A phenylalanine, lying on a strand beside a pair of tyrosines, was the most distinctive residue of this site on competence protein ComK. The binder was a 66-residue minibinder. Every structure and binding verdict here came from prediction, and none from measurement.

Target: MKDEISLFISRTLALKSVHSGKYFSKIITMDGIYFSTLKPIDLLNKACLRHHSSKAGRKEAAKELLKYRQKTPFLISDEVGVFPTNGSKNPDCIWIFSHFFDAKRLDSKNTLLTFNNEITINVPVSLYTVTKQKTRLHTLLSHVQYSKNQYISEQSLFGVKEEHTKYDTESTD

Starting binder: MSEAAARFLSGTLARAPLPRRKGDKRKTAKVTVMANGRVASAEISADATEEQIFPAFDRLLERIRQ

This is the structural model for those sequences.
């Protein structure tokens, strides 16, 4: 079951910095391009808060599992993750969400991502970097699935099911 | 929809259409601003660049504030 906010997060393809007028973020989604008055790190933290966590906590969990501390990808939820193309303080950093995409080398420092809905995104890093980051993100997603399968197999020991994010349902005003 | 996302994000959310693709014959595209539980929209050139879009966002936001 997904609410409107979770659906928006799940349909996001990429997130990057801008500084145009009052907007600090460009959000590329399957349904259009959005601009937000919040910075990318604040948007990511809010997305994590929707799932009862913080960006800092999600990032630290990813670092522990991956044993790699540079440009660390992280999970927003069990089904949605992101990886940065560059260090997060780099203004050219683009956060790529965990959707299927084909990647094509444009040159030694630029890669073209093509998503299933035909949206393309140029990223300012090599194909090698994109592939490495995508693999690291996949490792995180796979580990969660493995852990969930272990939890389901052991549910008689714990006796509970994790609650969905009910408070995330927005009421009409 | 995007209004709920704007409230959750505690800010202004402005929407522009995806860039035109091969075969897209539309001459205009809809831009939208969502803030403070309100929505405003306008048509702009489908060929508008990001720099051309932001003044439209400003005009829409002013409309919302009134």
């Amino acid at each position: 079951m997904k609410d409107e906010i979770s659906l928006f997060i799940s349909r996001t393809l990429a997130l990057k910095s801008v500084h145009s007028g009052k907007y600090f973020s460009k959000i590329i989604t399957m349904d259009g391009i959005y601009f937000s008055t919040l910075k990318p790190i604040d948007l990511l933290n809010k997305a994590c808060l929707r799932h009862h966590s913080s960006k800092a906590g999600r990032k630290e969990a990813a670092k522990e599992l991956l044993k790699y501390r540079q440009k660390t990808p992280f999970l927003i939820s069990d089904e949605v993750g992101v990886f940065p193309t560059n260090g997060s303080k780099n203004p050219d950093c683009i956060w790529i969400f965990s959707h299927f995409f084909d990647a094509k080398r444009l040159d030694s420092k630029n890669t073209l991502l093509t998503f299933n809905n035909e949206i393309t995104i140029n990223v300012p890093v090599s194909l090698y970097t994109v592939t490495k980051q995508k693999t690291r993100l996949h490792t995180l997603l796979s580990h969660v699935q493995y852990s969930k399968n272990q939890y389901i197999s052991e549910q008689s020991l714990f006796g509970v099911k994790e609650e969905h994010t009910k408070y995330d349902t927005e009421s009409t005003d | 929809m995007s209004e709920a996302a704007a409230r959750f994000l505690s800010g202004t959310l402005a929407r522009a259409p995806l860039p035109r693709r091969k075969g897209d014959k539309r001459k205009t595209a809809k831009v939208t601003v969502m803030a403070n539980g309100r929505v405003a929209s306008a048509e702009i050139s489908a060929d508008a660049t990001e720099e051309q879009i932001f003044p439209a966002f400003d005009r829409l936001l002013e409309r919302i504030r009134q």

That phenylalanine was ComK Phe35. The binder's first strand paired with the target backbone at Ile33 and Phe35. Its second helix covered target Tyr23 and Phe35, while its first helix lay against target Glu4, Ile5, Phe8, Leu43, Lys46 and Arg50. Each candidate carried binder mutations made on the working design, the best so far.

## Candidate 1

Leucine in place of Glu51 and valine in place of Phe54 had a strongly unfavorable effect on predicted binding. In the second helix, position 51 made no steady contact either way. Val54 still met target Ser20 and Tyr23 but lost Phe35, probably being too short to reach it.

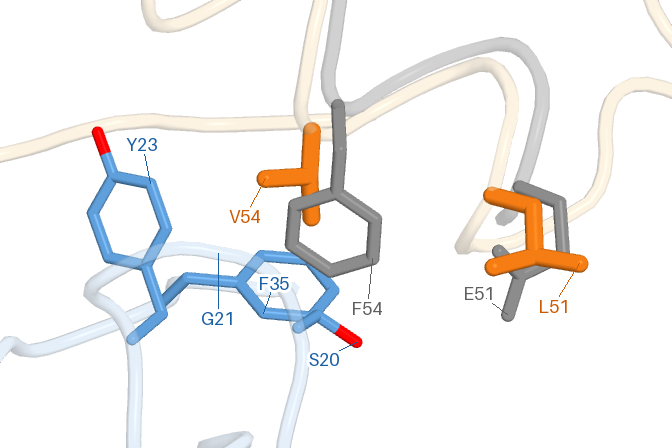
Phe54 to valine and Glu51 to leucine, with old side chains gray, new ones orange, and target Ser20, Tyr23 and Phe35 blue. Here and below, any dashes link polar atoms that lie close in one sampled model; some don't hold up in repeat predictions, and the text doesn't count them.

## Candidate 2

With isoleucine in place of Ala5 and glutamate in place of Arg21, predicted affinity improved, making this the working design. In the first helix, Ile5 kept alanine's contact with target Phe8 and added Glu4. Loop position 21 lost a glancing contact with target Glu118. Fuller helix packing may have helped, but neither mutation was tested alone.

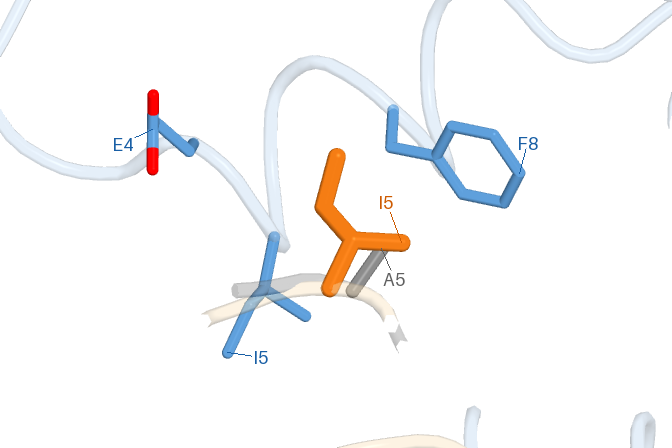
Ala5 to isoleucine, with target Glu4, Ile5 and Phe8.

## Candidate 3

The variant with aspartate in place of Glu50 and glutamate in place of Phe54 was modelled as a severely compromised binder. It could not be placed reliably. Glu50 had formed a salt bridge with target Lys26, and Phe54 had covered target Tyr23 and Phe35. Shortening one and charging the other plausibly undermined both interactions.

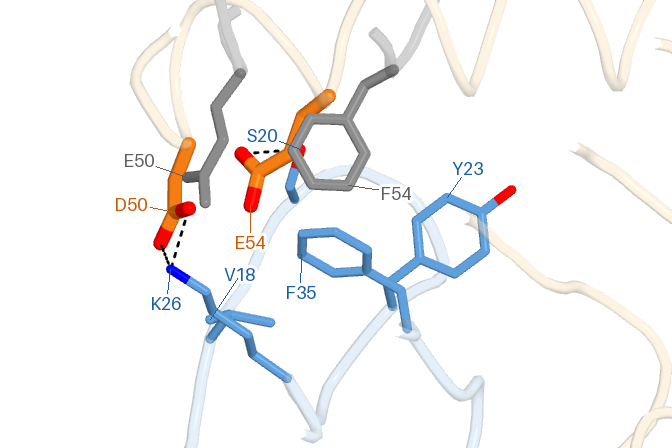
Phe54 to glutamate and Glu50 to aspartate, with target Tyr23, Lys26 and Phe35.

## Candidate 4

For glutamate in place of Leu9, leucine in place of Ala14 and phenylalanine in place of Leu61, the predicted verdict was strongly unfavorable. The original residues had touched target Leu43, Tyr23 and Lys22, respectively. No dependable complex emerged, so a penalty for charge beside the hydrophobic Leu43 remained only a possibility.

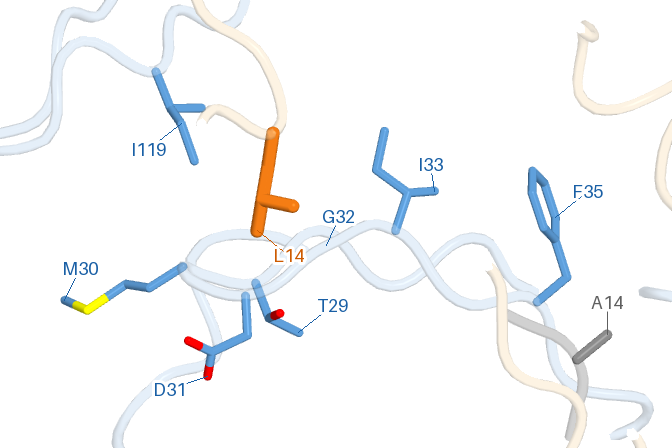
Ala14 to leucine, overlaid on the earlier pose, with target Ile33 and Phe35.

## Candidate 5

Computed scoring placed isoleucine in place of Leu9, with valine in place of Arg15, below the working design. Ile9 kept target Leu43 and added Phe8, Ile27 and Tyr34. On the strand, however, Val15 lost arginine's hydrogen bonds to target Tyr34 and the Asp31 backbone, which may have outweighed the extra packing.

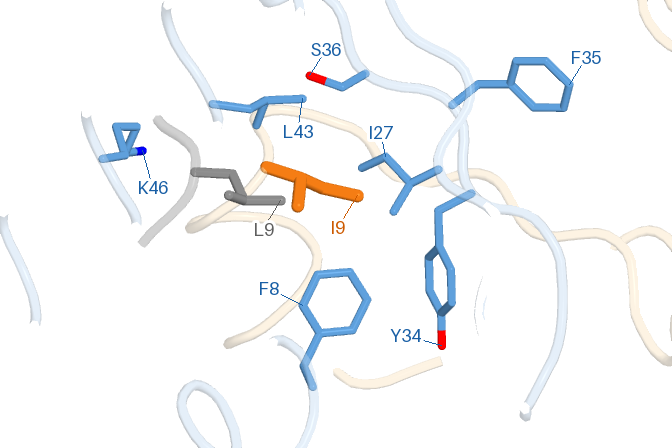
Leu9 to isoleucine, with target Phe8, Ile27, Tyr34 and Leu43.

## Candidate 6

Isoleucine in place of Leu18 and phenylalanine in place of Glu50 were highly unfavorable for predicted binding. Loop residue Ile18 settled against target Gly32 and Ile119, where leucine had only brushed the surface. Phe50 lay against target Lys26 and Phe35 but could not form the salt bridge, a likely cost.

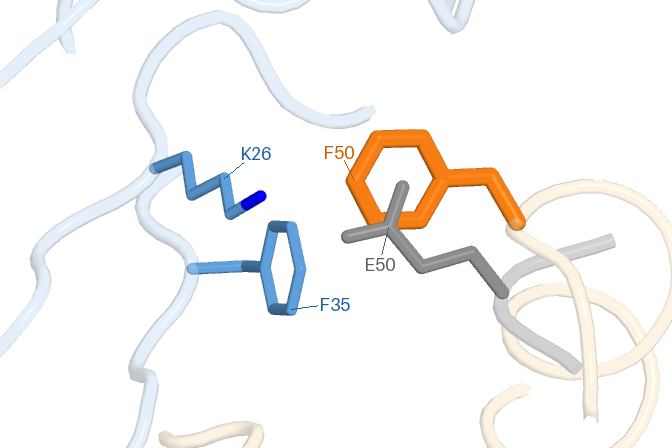
Glu50 to phenylalanine, with target Lys26 and Phe35.

## Candidate 7

With threonine in place of Ser2 and glycine in place of Arg15, predicted affinity fell sharply. The binder's position became uncertain. Ser2 had hydrogen-bonded to target Glu4, and Arg15 to target Asp31 and Tyr34. Glycine offered no side chain for those bonds and may also have loosened the strand.

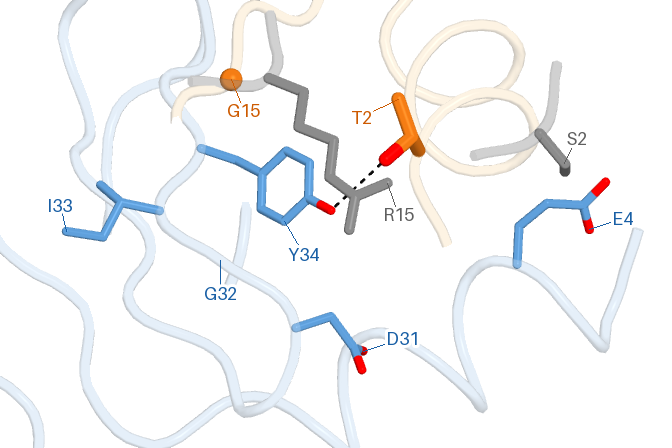
Arg15 to glycine and Ser2 to threonine, with target Glu4, Asp31 and Tyr34.

## Candidate 8

The variant with valine in place of Ala4, leucine in place of Phe54 and tyrosine in place of Phe57 behaved as a much poorer binder in prediction. Val4 rested on target Ile5, and Leu54 kept phenylalanine's partners. Tyr57 held target Phe35 but lost Tyr23, suggesting that the original rings fitted this aromatic patch better.

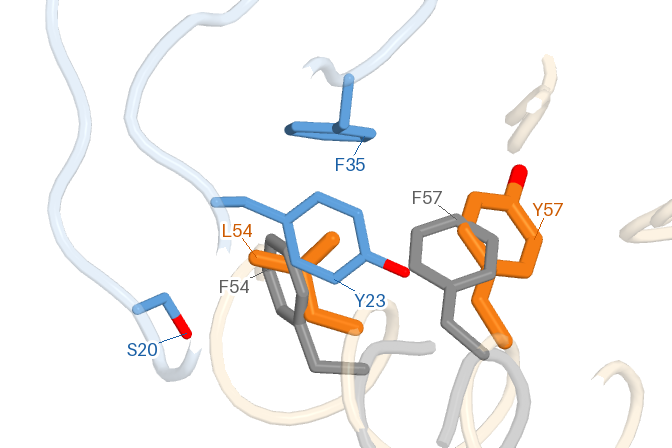
Phe54 to leucine and Phe57 to tyrosine, with target Ser20, Tyr23 and Phe35.

## Candidate 9

For isoleucine in place of Thr12, glutamate in place of Ala14 and alanine in place of Glu50, the computed verdict was heavily unfavorable. No trustworthy pose remained. Thr12 and Ala14 had made backbone bonds to target Thr37 and Phe35. Disturbing that pairing, or removing the acid facing target Lys26, could have been responsible.

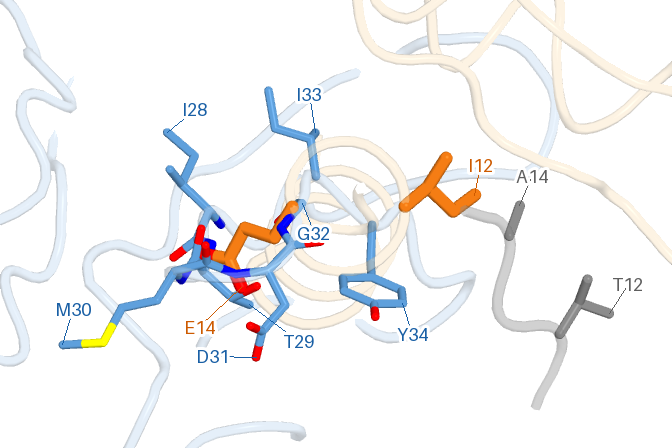
Thr12 to isoleucine and Ala14 to glutamate, overlaid on the earlier pose, with target Ile28 through Tyr34.

## Candidate 10

Serine in place of Thr12, with asparagine in place of Val33, scored far below the working design in prediction. Thr12 had leaned on target Tyr23 and Thr37, whereas Val33, in the binder's second strand, only grazed Tyr23. The new arrangement was unresolved; losing these β-branched residues perhaps destabilized the binder's own shape.

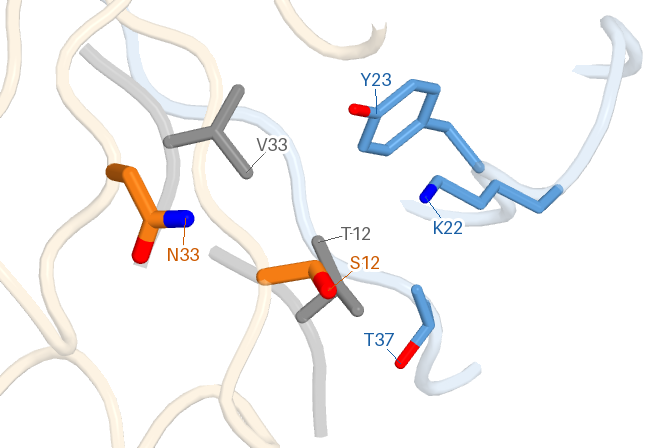
Thr12 to serine and Val33 to asparagine, with target Lys22, Tyr23 and Thr37.

## Candidate 11

Arginine in place of Leu18 and methionine in place of Arg65 had an unfavorable effect on expected binding. Neither new residue made steady contact. Met65 removed a positive charge near target Lys22, but Leu18's light touch on target Asp31 and Gly32 disappeared, as did binder Arg15's hydrogen bond to target Tyr34.

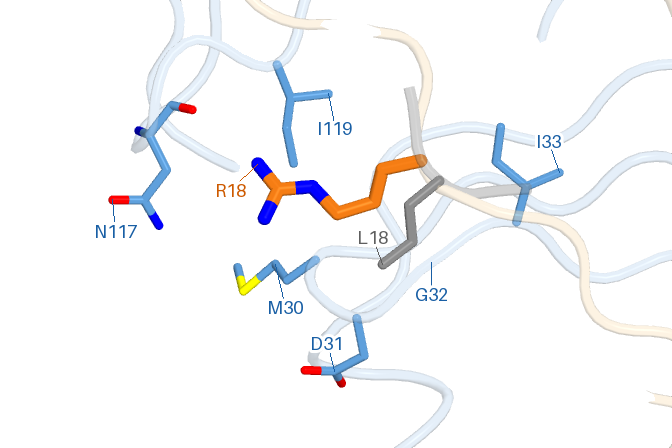
Leu18 to arginine, with the old binder overlaid on the new pose, near target Asp31, Gly32 and Ile119.

## Candidate 12

With phenylalanine in place of Leu9 and histidine in place of Thr12, modelled affinity was greatly diminished. Leu9 had met target Leu43, and Thr12 target Tyr23 and Thr37. The rings may have been too bulky, though there was no reliable structure to show it.

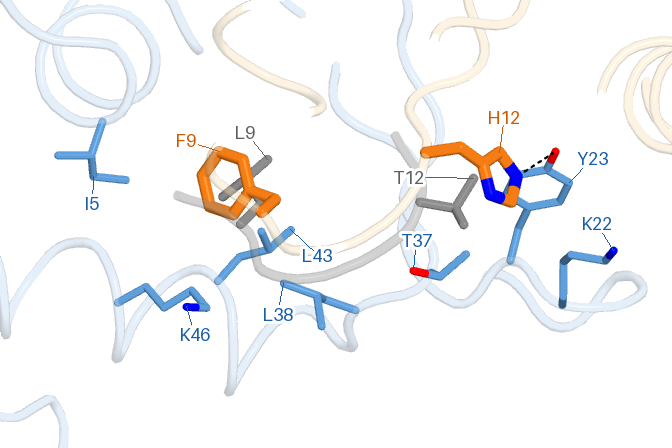
Leu9 to phenylalanine and Thr12 to histidine, with target Tyr23, Thr37 and Leu43.

## Candidate 13

The variant with aspartate in place of Glu50 and leucine in place of Phe57 was predicted to be a far weaker binder. It found no convincing placement. Aspartate kept the charge but perhaps fell short of target Lys26, while leucine removed a ring that had covered target Tyr23 and Phe35.

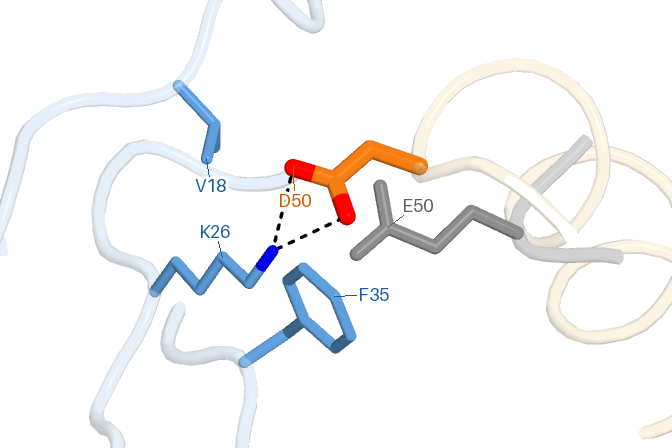
Glu50 to aspartate, with target Val18, Lys26 and Phe35.

## Candidate 14

For aspartate in place of Arg15 and glutamate in place of Ala16, the predicted verdict was very unfavorable. Arg15 had bonded to target Asp31 and Tyr34, and Ala16 had paired with target Ile33. The new pose was uncertain, but adjacent acids near Asp31 would plausibly be repelled.

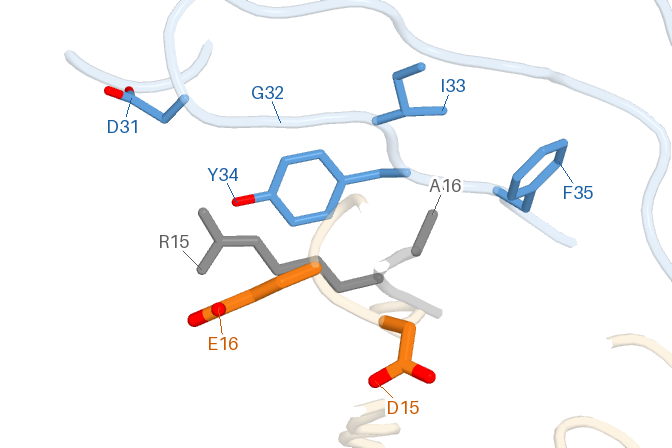
Arg15 to aspartate and Ala16 to glutamate, overlaid on the earlier pose, with target Asp31 through Phe35.

## Candidate 15

Computed scoring put isoleucine in place of Leu13, with tyrosine in place of Ala14, above the working design, and both were carried forward. Ile13 kept target Tyr34 but lost Ser36. Tyr14 preserved the backbone pairing and the contact with target Tyr23, and added packing against target Phe35 and a hydrogen bond to Lys22. A ring with a polar tip seemed suited to this patch, although its contribution was not isolated.

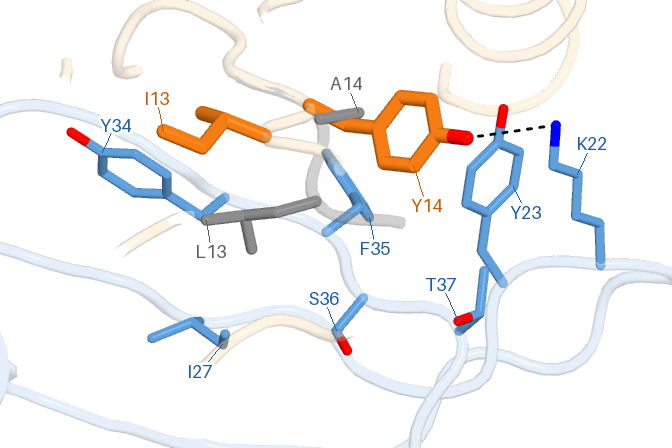
Ala14 to tyrosine and Leu13 to isoleucine, with target Lys22, Tyr23, Tyr34 and Phe35.

## Candidate 16

Glutamine in place of Met1 and asparagine in place of Phe54 were strongly unfavorable for modelled binding. No credible complex formed. Met1 had lacked steady contact, whereas Phe54 had spanned target Val18, Ser20, Tyr23 and Phe35, making the small polar residue at 54 the likelier cause.

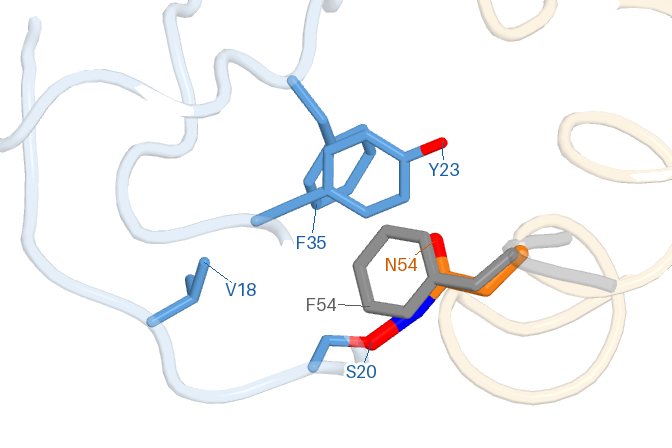
Phe54 to asparagine, with target Val18, Ser20, Tyr23 and Phe35.

## Candidate 17

With isoleucine in place of Arg15 and leucine in place of Ala16, expected affinity dropped steeply. The binder shifted: Ile15 took over the backbone bond to target Ile33, and Leu16 merely skimmed target Asp31 and Gly32. Arginine's lost hydrogen bonds may have helped hold the strand in register.

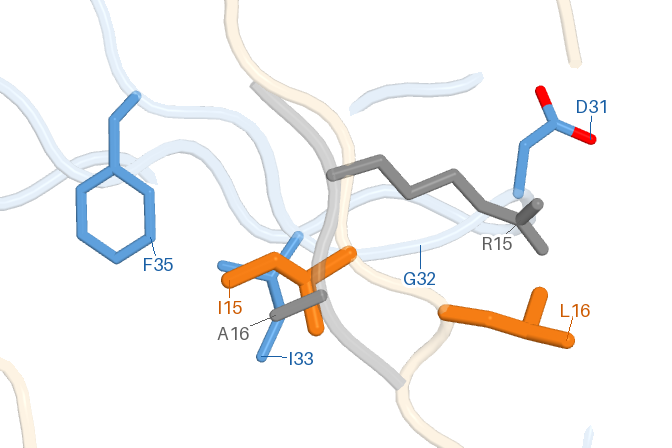
Arg15 to isoleucine and Ala16 to leucine, with the old binder overlaid on the new pose, near target Asp31, Gly32 and Ile33.

## Candidate 18

The variant with asparagine in place of Ser10, leucine in place of Ile13 and threonine in place of Val39 was predicted to be an improved binder and became the working design. Like serine, loop residue Asn10 hydrogen-bonded to target Thr37 and touched Leu38. Leu13 stayed on target Tyr34, and position 39 still made no steady contact. Binder Leu9 gained packing on target Ser36, but the contacts did not clearly explain the improvement.

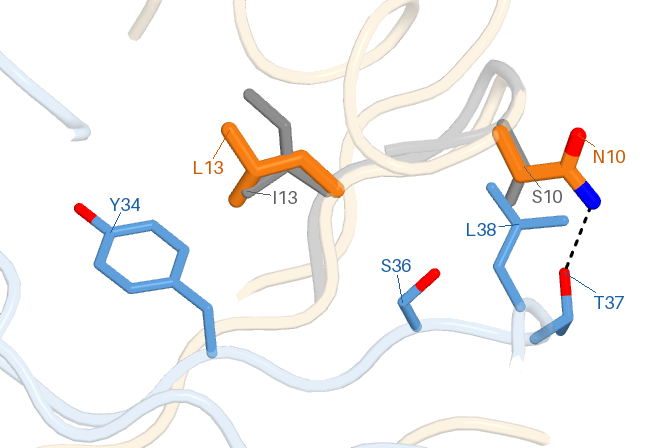
Ser10 to asparagine and Ile13 to leucine, with target Tyr34, Ser36, Thr37 and Leu38.

## What the predictions favored

Candidate 18 was the best overall, with a confidently modelled interface and far better predicted binding than the start. It carried Ile5, Asn10, Tyr14, Glu21 and Thr39, with Leu13 restored.

Final binder: MSEAIARFLNGTLYRAPLPREKGDKRKTAKVTVMANGRTASAEISADATEEQIFPAFDRLLERIRQ

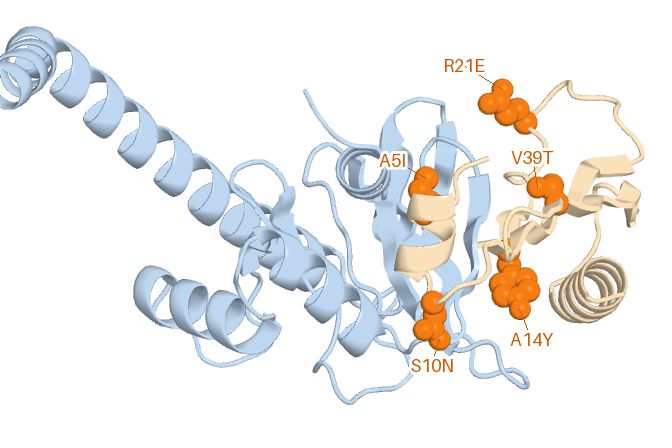
The final complex, with the target pale blue, the binder pale orange and side chains that differ from the start as orange spheres.

Because mutations always came in groups, preferences at single positions remained inferences. Along the binder's paired strand, the predictions favored an aliphatic residue at 13 against target Tyr34, tyrosine at 14 over target Tyr23 and Phe35, arginine at 15 reaching the target Asp31 backbone, and a small residue at 16. In the first helix, they favored hydrophobic Ile5, Phe8 and Leu9 around target Phe8, although binder Phe8 was never varied. A polar side chain at 10 suited target Thr37.

In the second helix, the predictions favored phenylalanines at 54 and 57 on target Tyr23 and Phe35, and glutamate at 50, with both the charge and the length to meet target Lys26. The changes to avoid were those recurring in the poorer candidates: smaller or polar residues at 54, acids at 14 to 16, and replacements for binder Leu9, Thr12, Arg15, Leu18, Glu50 or Phe57.